Designing a minibinder against a DUF4232 domain-containing protein

The target was a DUF4232 domain-containing protein from an uncultured Jatrophihabitans species.

Target sequence: MSSAAPRSTCTNVTVRVIRGSAAQGIEFAALQFSNAGKKACELYGYPMATLRLQGKQIGTPAQPATTATSAMKLAPGGTAESRLVDYVSCQAPLSDSVRVVVPGSTIHTVRPAQLRACVLRVGKLGQPE

Starting binder sequence: NNKGMYKKALKFLMSKNGDKPLSKGEFDRIRKFLETQSRKELKDMKKVFQIYESDNAKRIVKIIEEILA

All structures and binding outcomes described here were predicted by computation, and none was measured.

In the first trial, the binder variant with I to W at position 51 and Y to L at position 52 lost much of its predicted affinity. I51, on the binder's third helix, had nestled among the target's A65, R83, V85, R121 and G123, while the adjoining loop residue Y52 lay against A65 and R121. The variant could not be placed reliably, perhaps because the tryptophan was too bulky.

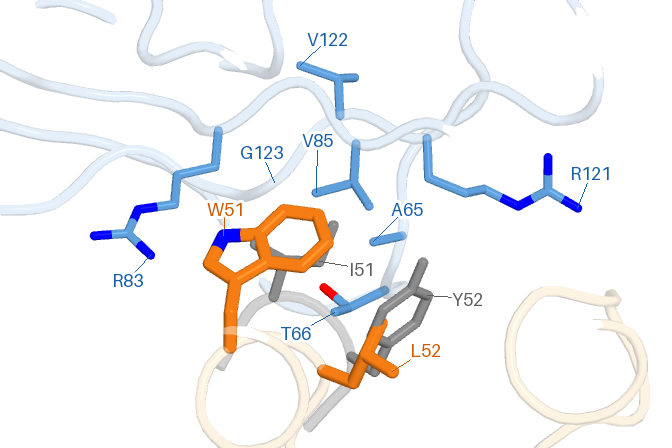
I to W at position 51 and Y to L at position 52 near target A65, V85 and R121, with old side chains gray, new ones orange and target residues blue. Only one of the repeated predictions is pictured each time, with dashes for its possible hydrogen bonds; the description keeps to bonds found in a majority of the models.

With D to L at position 44 and I to W at position 51, the binder's modelled hold loosened sharply. D44, also on the third helix, had touched the target's S21, A22 and F28. Again no dependable complex emerged, casting suspicion on the shared tryptophan. The starting design remained the best design so far.

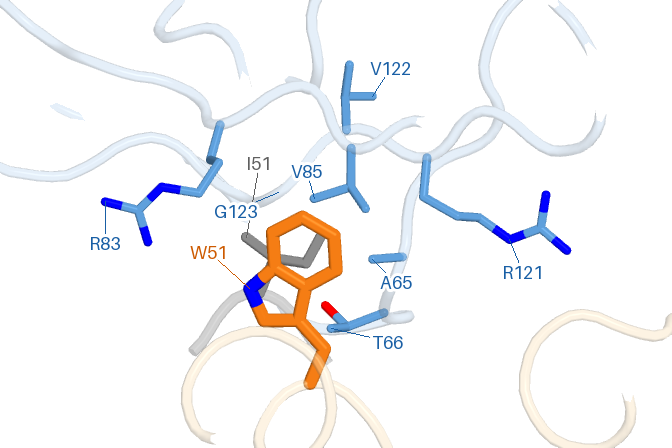
I to W at position 51, near target A65, R83 and V85.

Predicted binding after K to L at position 47, Q to E at position 50, Y to F at position 52 and E to D at position 53 improved. Binder L47 kept the lysine's contacts with target F28 and R83 and also reached E129. E50 replaced a hydrogen bond to the positively charged R83 with a salt bridge. F52 packed as the tyrosine had, and D53 stayed against target T66 but gave up a salt bridge to K124. Nonpolar packing and charge pairing around R83 may have helped, though neither was tested alone. All four changes were carried forward.

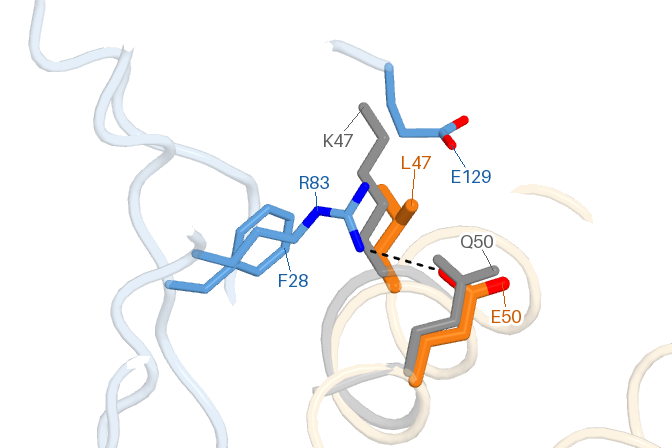
K to L at position 47 and Q to E at position 50, with target F28, R83 and E129.

Computed affinity following D to E at position 44 and I to M at position 51 decreased relative to the best design so far. Binder E44 still hydrogen-bonded to target S21 but left F28, and M51 traded target R121 and G123 for V122. The binder also lost its salt bridge and backbone hydrogen bond to R83 and the packing of V48 on F28, suggesting that the helix sat less snugly.

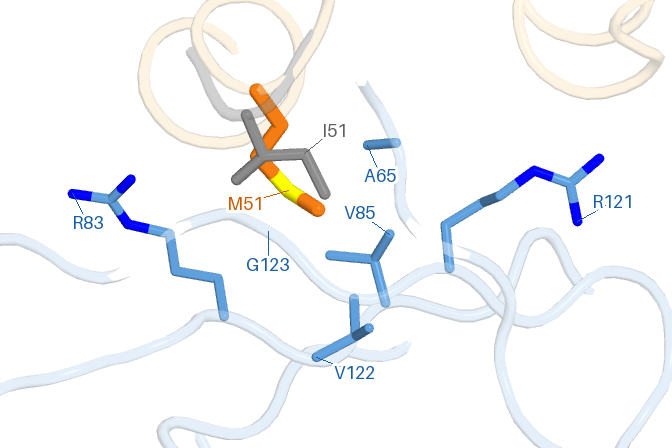
I to M at position 51, near target R83, V85 and V122.

The binder bearing Q to I at position 37 and E to L at position 50 was predicted to engage the target about as tightly as the best design so far. In a binder loop, I37 still touched target Q24 but could not form the glutamine's hydrogen bond. L50 only grazed target R83. Neither polar interaction therefore seemed essential, but the changes were not kept.

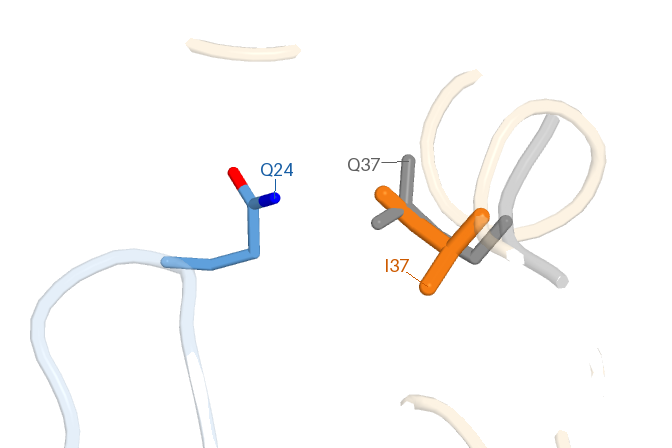
Q to I at position 37, beside target Q24.

Binding after M to Y at position 14 and D to E at position 53 was predicted to be reduced. On the binder's first helix, Y14 gained a hydrogen bond to the backbone of target Y87, but lost the methionine's packing on V85 and its backbone hydrogen bond to R121. E53 restored the salt bridge to target K124. The flexible methionine may have fitted better than a rigid ring, whatever the new polar contacts offered.

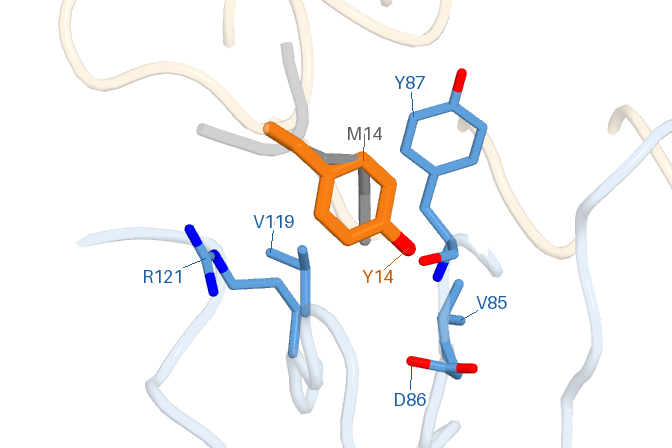
M to Y at position 14, near target V85, Y87, V119 and R121.

The variant with I to L at position 51 and F to T at position 52 suffered a large loss of predicted affinity, and its position on the target was uncertain. Leucine matches isoleucine in size but branches differently, while threonine removed the ring that had rested on target A65 and R121. Either change could have spoiled the fit.

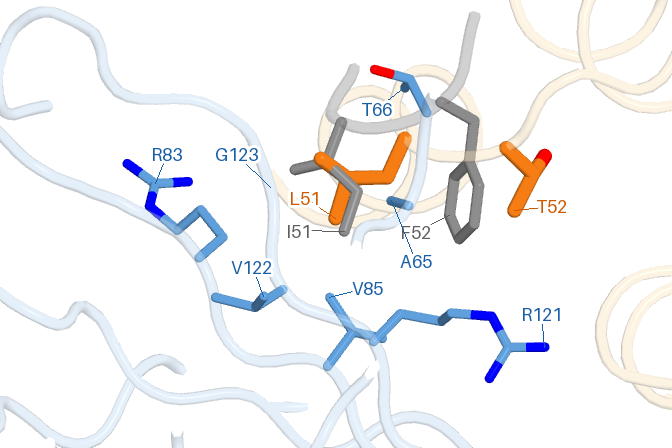
I to L at position 51 and F to T at position 52, near target A65, V85 and R121.

With I to M at position 51 and D to N at position 53, the modelled hold loosened. Binder N53 stayed on target T66, while M51 again exchanged G123 for V122. As in the earlier methionine variant, binder V48 left target F28 and the salt bridge from E50 to R83 broke. The repetition suggested that an unbranched side chain at position 51 disturbed its neighbors.

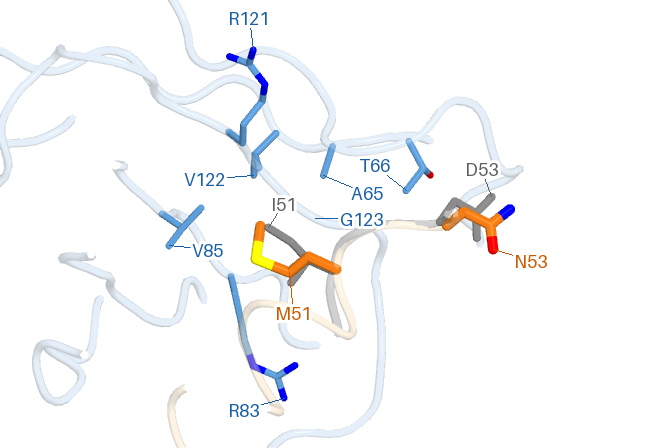
I to M at position 51 and D to N at position 53, near target T66, R83 and V122.

Computed binding after A to I at position 9 and G to R at position 18 improved. Neither position, in the first helix and the following loop respectively, made lasting contact with the target before or after. Elsewhere, binder Y6 gained packing on target I26, and K7 on Q24 and G25. Binder M14 lost its contact with V85 and its backbone bond to R121, and F33 drew back from Q24. The effect was presumably indirect, perhaps a repositioning of the first helix. Both changes were carried forward.

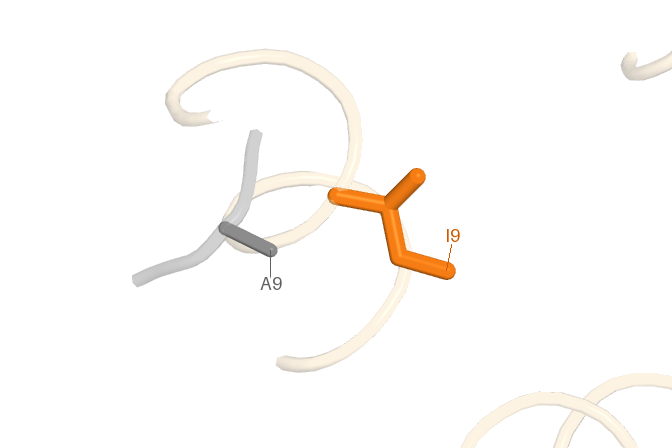
A to I at position 9, with no target residue close enough to be drawn.

Predicted affinity following K to L at position 3 and Y to D at position 6 decreased against the new best design so far. Binder position 3 stayed clear of the target. Y6 had covered target Q24 and I26, whereas the short, charged D6 made no steady contact, and neighboring K7 lost its packing on Q24, G25 and I26. The ring had probably helped seat this end of the helix.

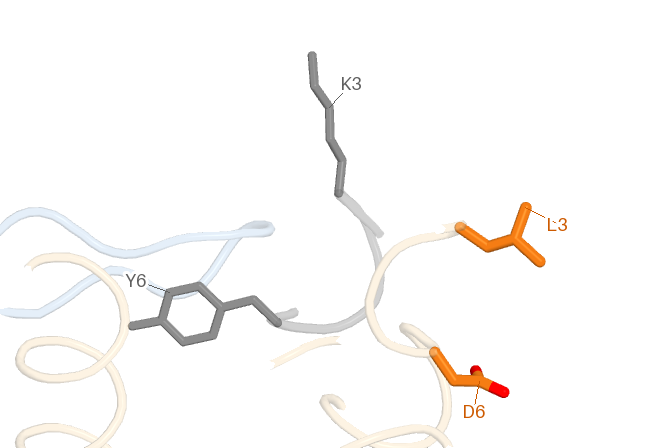
Y to D at position 6 and K to L at position 3, with the old binder laid onto the new pose and no target residue near enough to show.

The binder bearing L to E at position 10 and L to F at position 47 was predicted to engage the target far less tightly than the best design so far. E10 still lay against target I26 and Y87, but put a charge on that largely nonpolar surface, which was probably costly. F47 kept target F28 and R83 but lost E129, and binder K7 again slipped off Q24, G25 and I26.

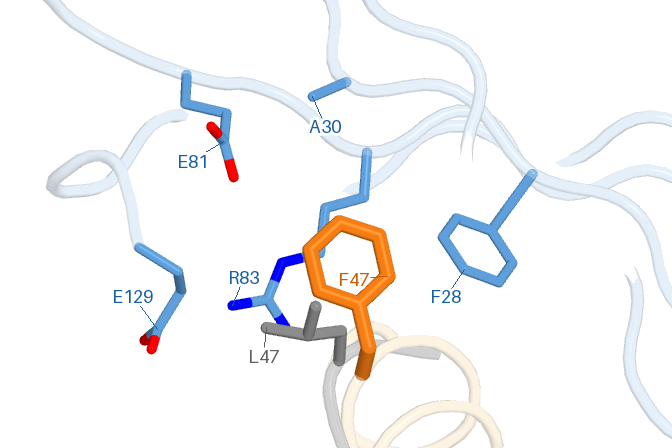
L to F at position 47, near target F28, R83 and E129.

Modelled binding after K to Q at position 7 and I to V at position 51 was reduced. Binder Q7 retained target I26 and Y87, but lacked the lysine's contacts with Q24 and G25 and its hydrogen bond to the V88 backbone. The smaller V51 reached only target R83 and V85. Either loss might have contributed.

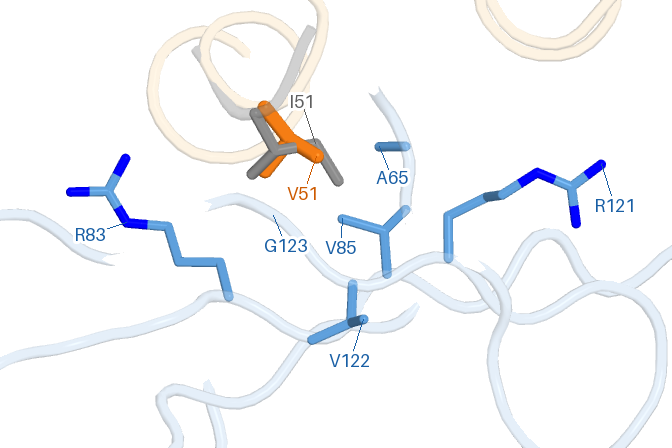
I to V at position 51, near target A65, R83, V85 and R121.

The variant with K to N at position 11, F to H at position 33, E to R at position 41 and I to E at position 51 lost a great deal of predicted affinity and had no trustworthy binding pose. Binder K11 had packed on target Y87, while F33 and E41 had merely brushed Q24. A charge in place of the closely surrounded I51 was a plausible cause, though the other changes could not be excluded.

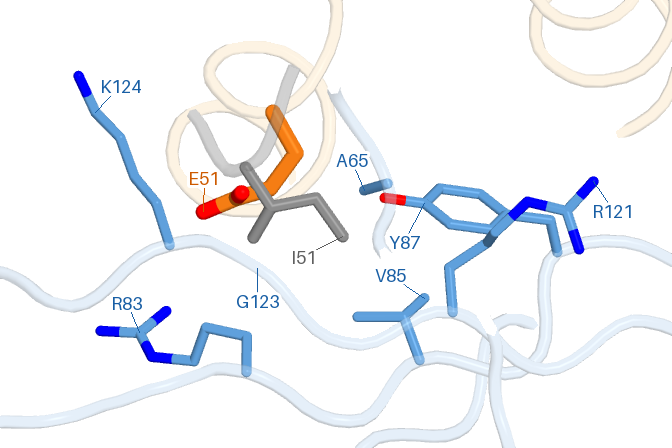
I to E at position 51, near target R83, V85 and R121.

With L to V at position 10 and K to E at position 24, the predicted hold tightened. Binder V10 touched target I26 and Y87 just as leucine had, and position 24, on the binder's second helix, made no steady contact with either side chain. The contacts did not explain the gain. Both changes joined the best design so far.

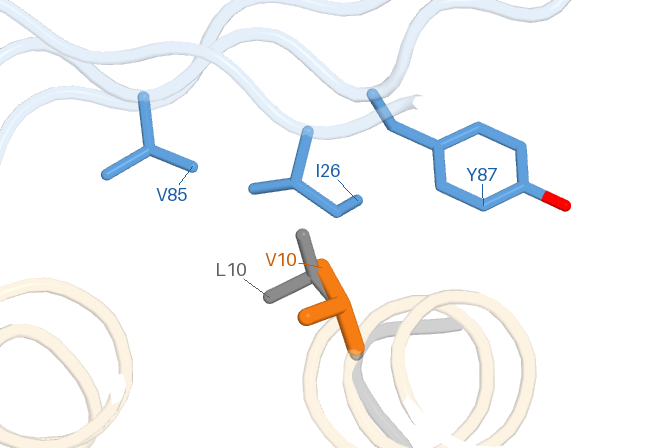
L to V at position 10, near target I26 and Y87.

Computed binding after K to Y at position 11 and I to V at position 51 remained comparable. Binder Y11 packed on target Y87 as lysine had, and V51 again reached only R83 and V85. Valine was thus tolerated here, hinting that the earlier valine variant had suffered from losing K7, unless Y11 was compensating. Neither change was kept.

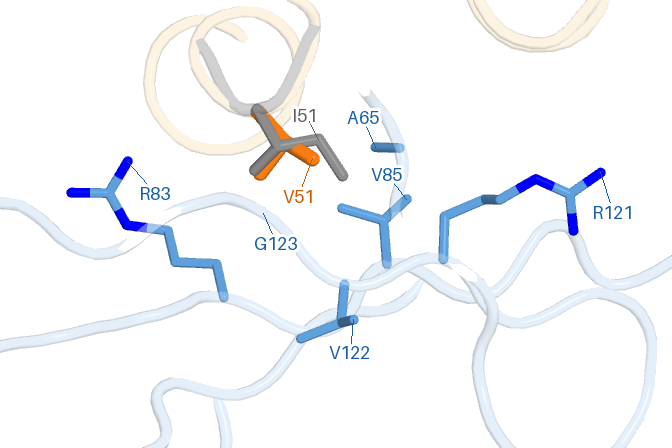
I to V at position 51, with target R83, V85 and G123.

Predicted affinity following I to F at position 51 and D to R at position 53 fell steeply from that of the best design so far. No convincing complex was obtained. Like tryptophan, phenylalanine may have overfilled the space beside target V85, while R53 reversed the charge of a residue lying against target T66, near the positive K124.

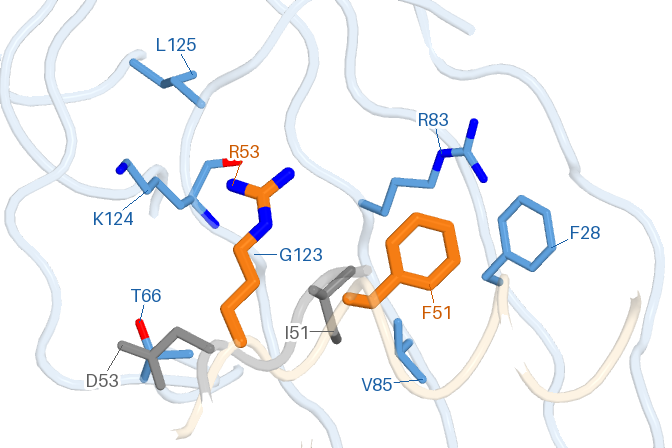
I to F at position 51 and D to R at position 53, near target T66, V85 and K124.

The binder bearing L to E at position 47 and I to Q at position 51 was expected to engage the target much less tightly than the best design so far, and could not be positioned with confidence. Both changes put polar groups where hydrocarbon had packed, against target F28 and V85 respectively. E47 might also have been repelled by target E129.

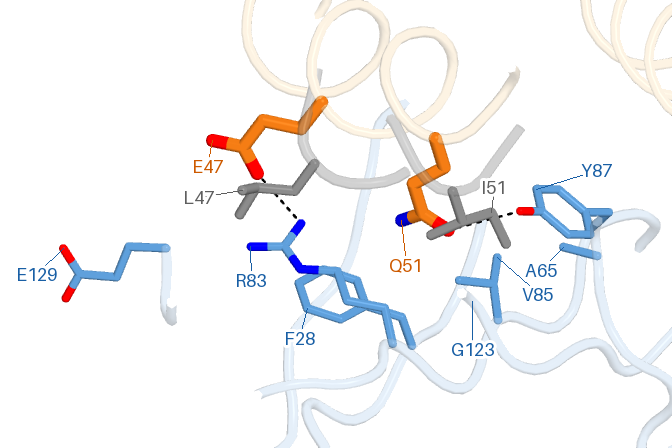
I to Q at position 51 and L to E at position 47, near target F28, V85 and E129.

Predicted binding after K to M at position 7, E to L at position 41, E to Q at position 50 and D to N at position 53 was reduced. Like glutamine before it, binder M7 lost target Q24, G25 and the hydrogen bond to V88. Q50 bonded to target R83 without a charge pair, L41 skimmed A23, and N53 stayed on T66. Because removing E50 had been tolerated earlier, losing K7 seemed the likelier cause.

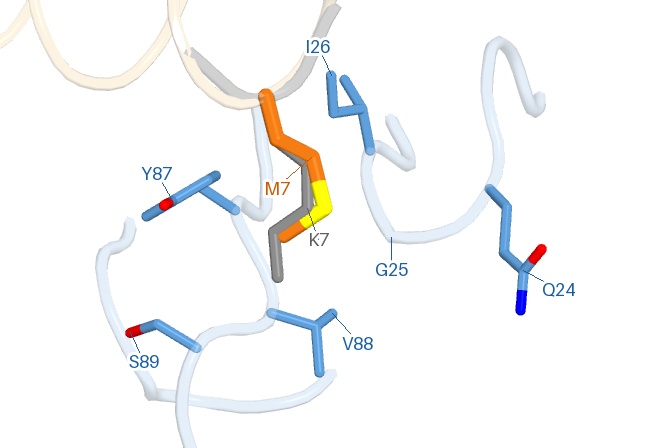
K to M at position 7, near target Q24, G25 and V88.

The best design overall came from the fourteenth trial and combined I9, V10, R18, E24, L47, E50, F52 and D53. It was predicted to bind far better than the starting design, with a confidently modelled interface.

Final binder sequence: NNKGMYKKIVKFLMSKNRDKPLSEGEFDRIRKFLETQSRKELKDMKLVFEIFDSDNAKRIVKIIEEILA

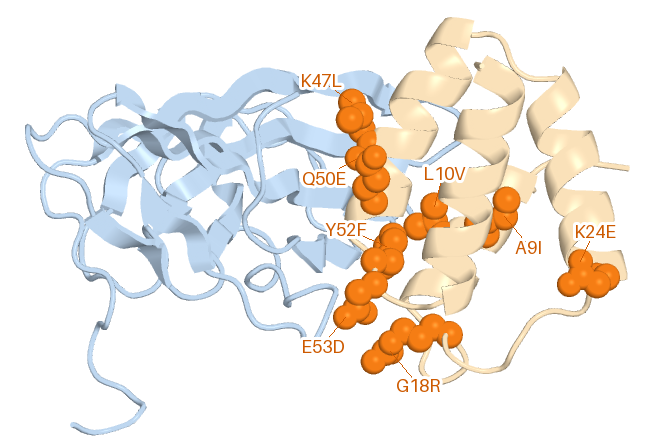
The final complex, with the target pale blue, the binder pale orange and side chains that differ from the start as orange spheres.

The predictions favored a binder that gripped this target with two helices. On the third helix, position 51 wanted a compact, nonpolar side chain branched close to the backbone, to sit by target A65, R83, V85, R121 and G123. Isoleucine served best, and valine was tolerated in one pairing. Variants with aromatic, polar or charged residues there, or with methionine or leucine, all fared worse, though always alongside other changes. Binder L47 and V48 supplied nonpolar cover for target F28, with D44 beside S21 and the F52 ring on A65. E50 paired with target R83 but appeared dispensable.

On the first helix, the predictions favored aromatic Y6 over target Q24 and I26, a long, positive K7 reaching the V88 backbone, a small nonpolar V10 against I26 and Y87, and a flexible M14 on Y87 and R121. Position 11 accepted lysine or tyrosine. They argued against acidic residues at binder positions 6, 10 and 47, and against giving up close packing for an extra polar contact.